An arginine lying beside an aspartate on the strands of a DUF4387 domain-containing protein from Alphaproteobacteria marked the target site, where charged side chains bordered a hydrophobic patch. Against it lay a two-helix minibinder of 66 residues. All structures and outcomes here were computed, not measured.

Target sequence: MAARPLREIADIVRSKNAGPFRITFDILCKEKANYELIRSSGAITPQTVAKAYGLPVSEISSFFEIDMANAIKITIKRPRAQGSSGEGDMYGCQQHVPLMNIQIPIA

Starting binder: MTLYELQLKFYTPIFKAYLLIHELQKKYPGSEAAERIKKIKRKLDELDDAMDELFFELEEIEEANN

In silico complex, binder last:
């Protein structure tokens, strides 16, 4: 096995709306070894996150690697304002699912 | 201290608190204790949301000053 999805390595992967046009994501690890695995793998970067959400990397408005908390905090601009979405609303159901499924090399 | 450095310093204790709440939820999954833990998490969510709003506003202020 060469890779595992992010949700199997991180203890918390979550999302929330931040105003009408932003979504924030937090990746939190209890064990520093898991945080360092995620960080050193190169699998979670502004570029890979943008790709997972079908967005230009310029729409990753912040990407914080918080070593003291074994955490990564990511903010992205939503593709459409809340309330203008009518169909295929992935963001309303489980916004963190694409992030959780990013494959993290483990070997 | 830069705005970025302030953000890291403010979010660090918040994320440590989320991890501790996560451990409490795993250790005490049933009954009234679980409900109380959820309420505490909700209060932490409110603080986290307020901090996001603050830092977005401060970013706009810094952009306007440039």
């Amino acid at each position: 096995m060469a890779a595992r999805p992010l949700r199997e390595i991180a203890d918390i992967v979550r999302s929330k709306n931040a105003g009408p046009f932003r979504i924030t994501f937090d990746i939190l690890c209890k064990e520093k070894a898991n945080y360092e695995l995620i960080r050193s793998s190169g699998a979670i970067t502004p570029q890979t996150v943008a790709k997972a959400y079908g967005l230009p990397v310029s729409e990753i408005s912040s990407f914080f690697e918080i070593d003291m908390a074994n955490a990564i905090k990511i903010t992205i601009k939503r593709p459409r304002a809340q309330g203008s979405s009518g169909e295929g609303d992935m963001y309303g159901c489980q916004q963190h699912v694409p992030l959780m499924n990013i494959q993290i090399p483990i070997a | 201290m830069t705005l970025y450095e302030l953000q890291l310093k403010f979010y660090t204790p918040i994320f440590k608190a989320y991890l501790l709440i996560h451990e409490l939820q795993k250790k005490y999954p049933g009954s009234e204790a679980a409900e109380r833990i959820k309420k505490i998490k909700r209060k932490l969510d409110e603080l986290d949301d307020a901090m996001d709003e603050l830092f977005f506003e401060l970013e706009e202020i810094e952009e306007a000053n440039n």

Each variant was built on, and compared with, the best design so far, called the template.

The swap D48H tightened the binder's predicted hold on the target and gave a new template. On helix 2, Asp48 had formed salt bridges with target Arg14 and Lys16, but also sat near the negative Asp26. Histidine traded those bridges for a hydrogen bond to target Lys73. Relief from repulsion, together with the new bond, probably outweighed the loss.

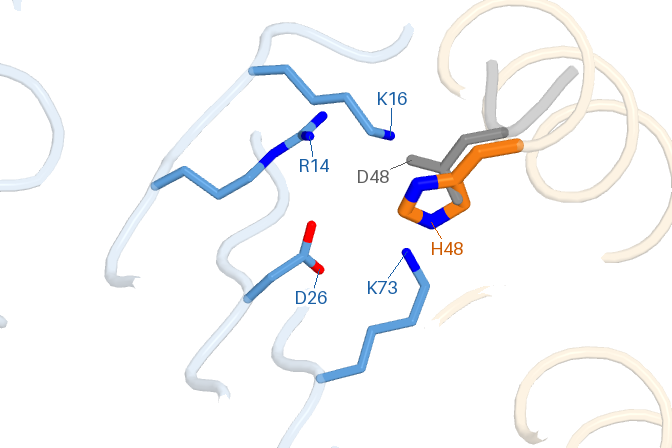
D48H, with the old side chain in gray, the new in orange, and target Arg14, Lys16, Asp26 and Lys73 in blue. Dashes in these pictures mark polar contacts in a single prediction; a bond that most other predictions lack is treated as absent in the text.

E23S with E32R was predicted to preserve affinity, and the template stayed. On helix 1, Glu23 had a salt bridge to target Lys30, which serine scarcely reached. Binder loop position 32 made no lasting contact either way. The bridge seemed to be worth little, as is common for charge pairs open to water.

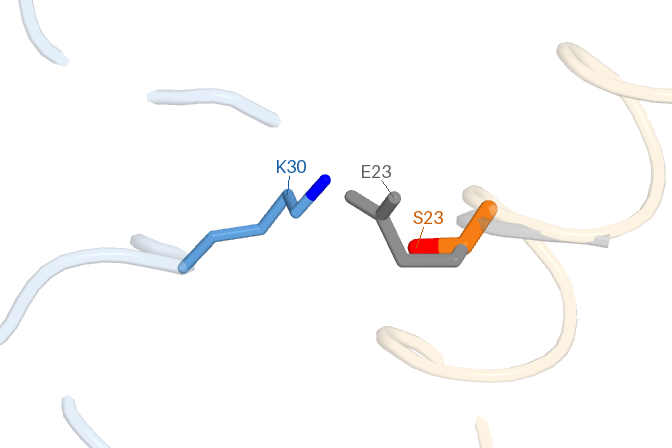
E23S beside target Lys30.

The model suggested that L8I, K9A, Y18D and E53Q together raised affinity, and all four were carried forward. Binder Tyr18 had hydrogen-bonded to target Arg14. Aspartate formed a salt bridge instead and still touched target Leu28, although binder Asp45 lost its own bridge to that arginine. Ile8 reached target Ile66 as well as Phe64, Gln53 grazed target Ala18 and Gly19, and position 9 stayed off the interface. Binder His48 also gained a hydrogen bond to target Lys16. The new charge pair was a plausible contributor, but no swap was tested alone.

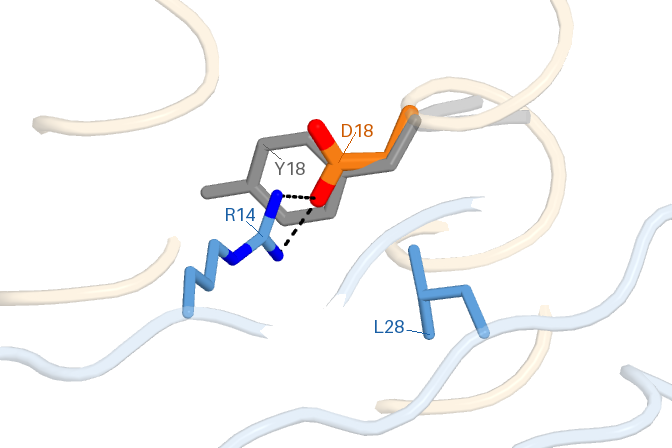
Y18D with target Arg14 and Leu28.

Our calculations indicated that P29A was neutral toward complex formation, so it was not adopted. Neither proline nor alanine engaged the target from this binder loop. The bond from His48 to target Lys16 disappeared at no evident cost.

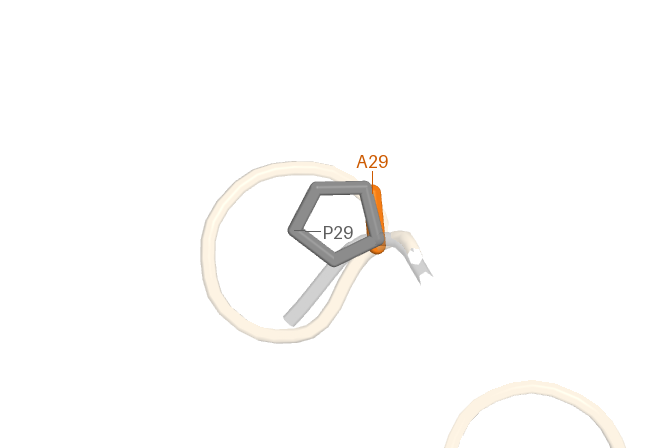
P29A, with no target residue near enough to draw.

With D18F, H48W, D49E and E60M, predicted binding moved sharply downward, and the template stood. Phe18 lay against target Ile12 and Arg14 but could form no salt bridge. Trp48 exchanged hydrogen bonds to target Lys16 and Lys73 for packing on Arg14 and Asp26. Met60 gave up bridges to target Arg22 and Lys77, whereas Glu49 kept the one to Lys16. Hydrophobic side chains probably made poor substitutes for polar partners on so charged a surface.

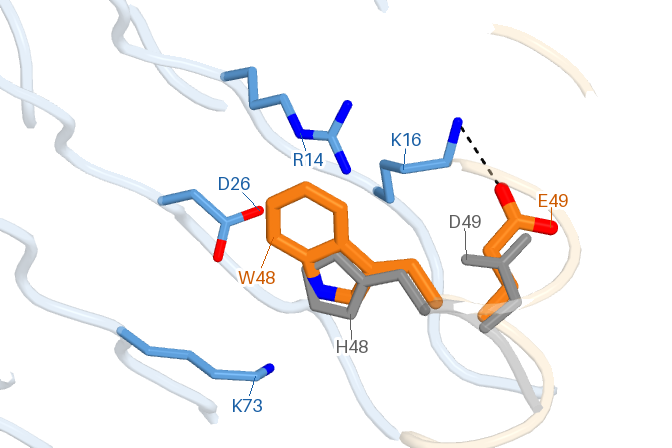
H48W and D49E among target Arg14, Lys16, Asp26 and Lys73.

Y4F, K16R, H48N and F56N left the modelled hold far looser and were dropped. On helix 2, Phe56 had rested on target Ala18, Arg22 and Thr75. Asparagine kept Arg22 and hydrogen-bonded to the Ala18 backbone, but lost Thr75. Binder Asn48 bonded to target Lys16 but not Lys73. On helix 1, Phe4 still met target Phe64, and Arg16 traded contact with target Ala69 for a bond to the Met68 backbone. The new hydrogen bonds apparently could not make up for the lost aromatic packing and Lys73 bond.

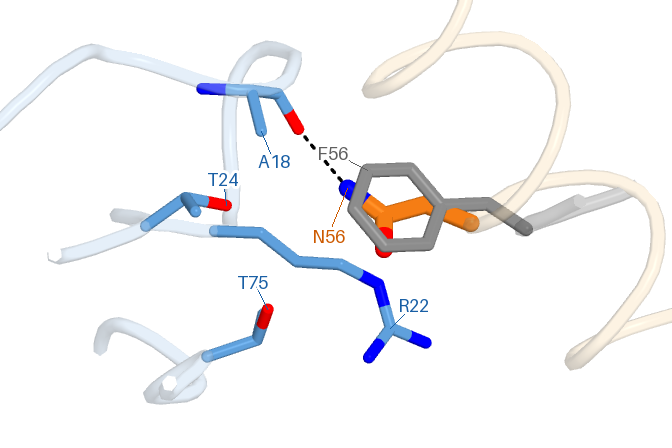
F56N near target Ala18, Arg22, Thr24 and Thr75.

K41H with I61E was expected to maintain affinity, leaving the template unchanged. Histidine removed a positive binder charge near target Arg14, while position 61 had no steady partner before or after. Binder Asp52 lost its bridge to target Lys16, so the effects may have cancelled, or each may have been small.

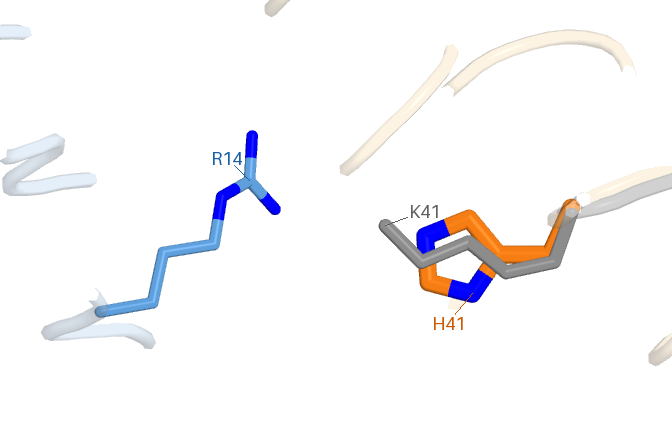
K41H beside target Arg14.

According to the model, T12G with F56Y lowered affinity, and the pair was set aside. Binder Thr12 had leaned on target Met68, which glycine only brushed, though binder Pro13 now touched it. Tyr56 kept all of phenylalanine's partners. Glycine may have weakened helix 1, or the added hydroxyl may have fitted poorly; the contacts did not settle which.

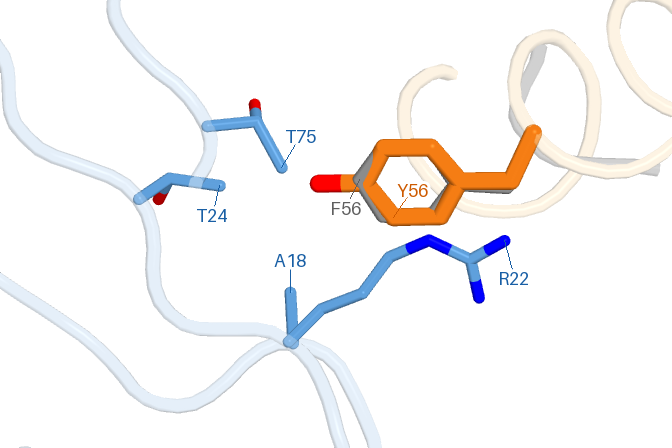
F56Y with target Ala18, Arg22, Thr24 and Thr75.

In our calculations, D52A with F56A strongly disfavored complex formation and was discarded. Binder Asp52 had bridged target Lys16 and Lys73, and alanine reached neither. Ala56 retained target Arg22 but lost Ala18 and Thr75. Trimming successive turns of helix 2 removed charge pairing and packing at once, which a new bridge from binder Asp45 to target Lys16 apparently could not offset.

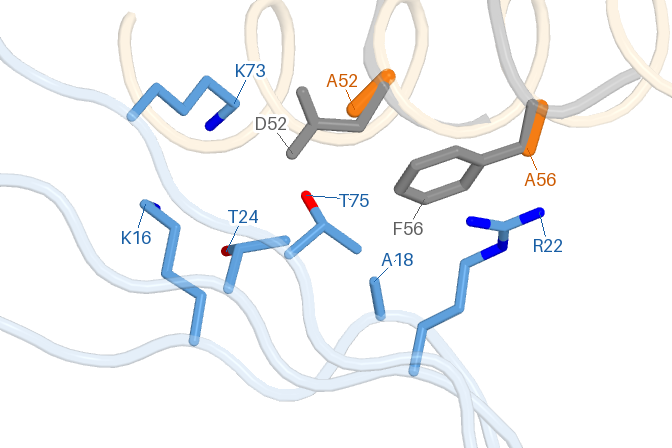
F56A and D52A facing target Lys16, Ala18, Arg22, Lys73 and Thr75.

For E23S with P29A, predicted binding moved in neither direction, and the template was retained. Ser23 replaced the salt bridge to target Lys30 with a hydrogen bond, while binder Ala29 remained clear of the target. Once more, a negative charge at position 23 looked dispensable.

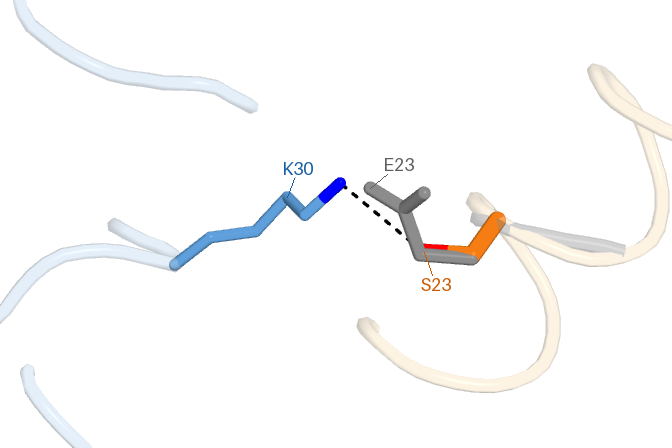
E23S and target Lys30.

Y11R with E60D greatly loosened the computed hold and was not kept. On helix 1, Tyr11 had lain against target Lys73. Arginine kept that contact and added target Ile66, but placed a positive charge beside the lysine. Asp60 preserved the bridges to target Arg22 and Lys77, while binder Asp52 lost its bridge to Lys16. Repulsion at position 11 was the likelier cause, though the shorter acid could have contributed.

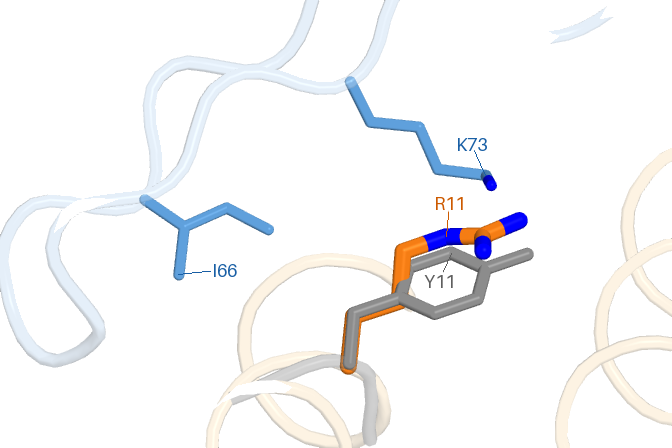
Y11R next to target Ile66 and Lys73.

K16E, E23W, D52I and F56W were predicted to reduce affinity steeply, so the template remained. Ile52 touched target Lys16, Ala18 and Lys73, but no longer balanced the lysines' charge. The bulkier Trp56 met only target Arg22, which lost its bridge to binder Glu60. Glu16 left target Ala69 and merely skimmed Met68, and Trp23 hardly met target Lys30. Added hydrophobic bulk seemed no replacement for matching charge and shape.

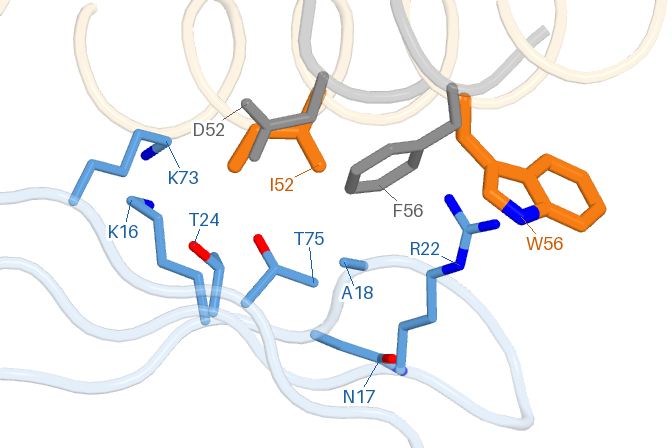
F56W and D52I among target Lys16, Ala18, Arg22, Lys73 and Thr75.

The model put affinity far lower with Q7I, F15L, E23D and D52T, and none was retained. From the middle of helix 1, Phe15 had spanned target Asp26, Leu28, Ile66, Ala71 and Lys73, whereas leucine reached only Leu28. Thr52 lost the bridges to target Lys16 and Lys73. Ile7 still met target Phe64, and Asp23 still paired with target Lys30. The missing ring and the missing charge were therefore the main suspects.

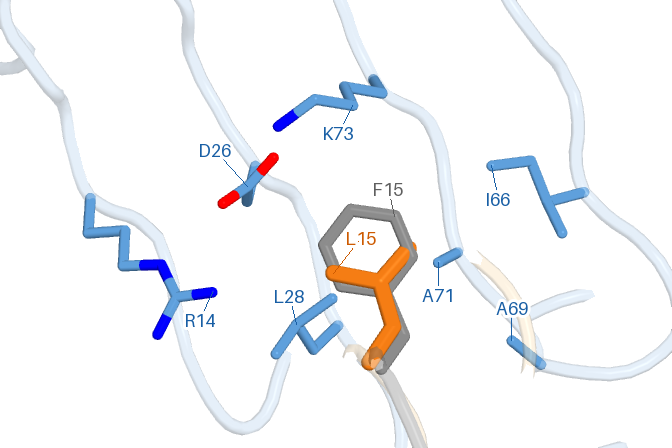
F15L amid target Asp26, Leu28, Ile66, Ala71 and Lys73.

Our calculations indicated that K16L with L19M favored complex formation, and this variant became the template. Binder Leu16 rested on target Ala69, as lysine had, but without bringing a charge to a nonpolar spot. Met19 kept target Leu28, Cys29 and Lys30 and extended to Asp11. Better matched chemistry, longer reach or both may have helped, even though binder Ile8, Thr12 and His48 lost their respective contacts with target Ile66, Met68 and Lys16.

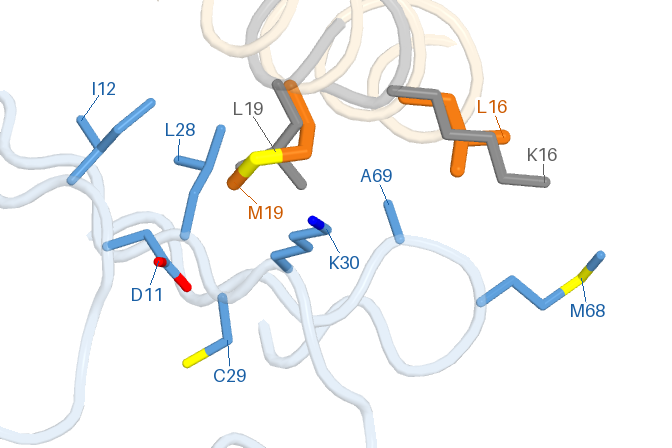
L19M and K16L with target Asp11, Leu28, Cys29, Lys30 and Ala69.

M19L, E23A, K27R and E60D sent predicted binding downward and were left behind. Returning to leucine at binder position 19 cost the contacts with target Asp11 and Lys30, and Ala23 also let go of Lys30. Asp60 bridged target Arg22 but no longer Lys77, while position 27 stayed out of contact. Shorter reach at both ends of the interface probably added up.

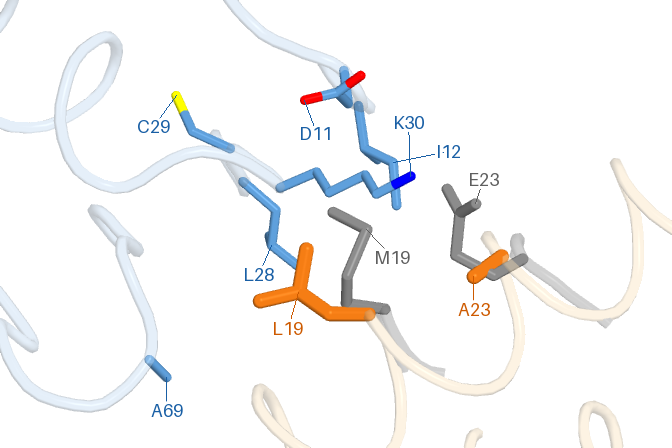
M19L and E23A near target Asp11, Leu28, Cys29 and Lys30.

I8W with T12S left the predicted hold looser, and the template was kept. Trp8 abandoned target Phe64, settling on Ile66 and Met68 and hydrogen-bonding to the Glu65 backbone. Binder Ser12 packed against Met68, which threonine had only grazed, and Leu16 joined it. These added contacts did not explain the decline, although leaving Phe64 may have mattered.

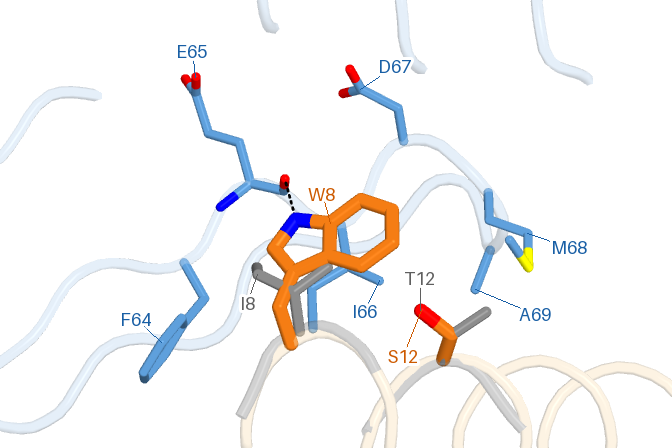
I8W and T12S alongside target Phe64, Glu65, Ile66 and Met68.

The best design overall carried L8I, K9A, K16L, Y18D, L19M, D48H and E53Q, and was predicted to bind far better than the start, with a confidently modelled interface.

Final binder: MTLYELQIAFYTPIFLADMLIHELQKKYPGSEAAERIKKIKRKLDELHDAMDQLFFELEEIEEANN

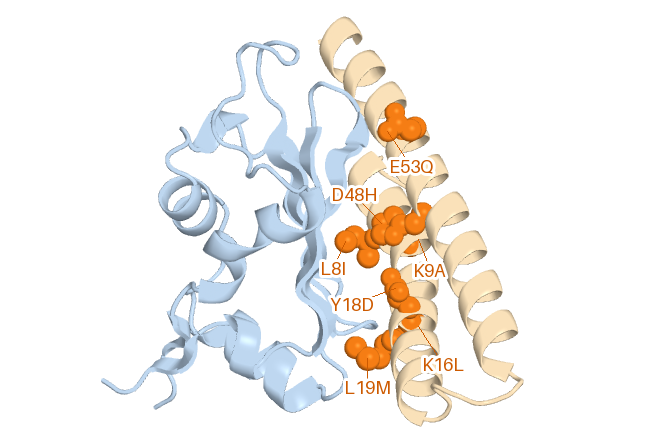
The whole final complex, with the target in pale blue, the binder in pale orange and the changed side chains as orange spheres.

The predictions favored a binder whose first helix supplied most of the packing. Phe15 spread across the target's strands, Tyr11 lay uncharged against target Lys73, and Tyr4, Gln7 and Ile8 gathered at target Phe64. The favored combinations also placed nonpolar side chains at binder positions 16 and 19, and an aspartate at 18 opposite target Arg14.

On the second helix, the predictions favored histidine at 48 near target Asp26, acids at 49 and 52 for target Lys16 and Lys73, phenylalanine at 56, and glutamate at 60 for target Arg22 and Lys77. Binder positions 29, 32, 41 and 61 tolerated the swaps tried, and 23 accepted serine. The changes to avoid, inferred mostly from combined swaps, were an acid at 48, a positive charge at 11, a smaller side chain at 15, a different size at 56, and hydrophobic replacements for the acids at 18, 52 and 60.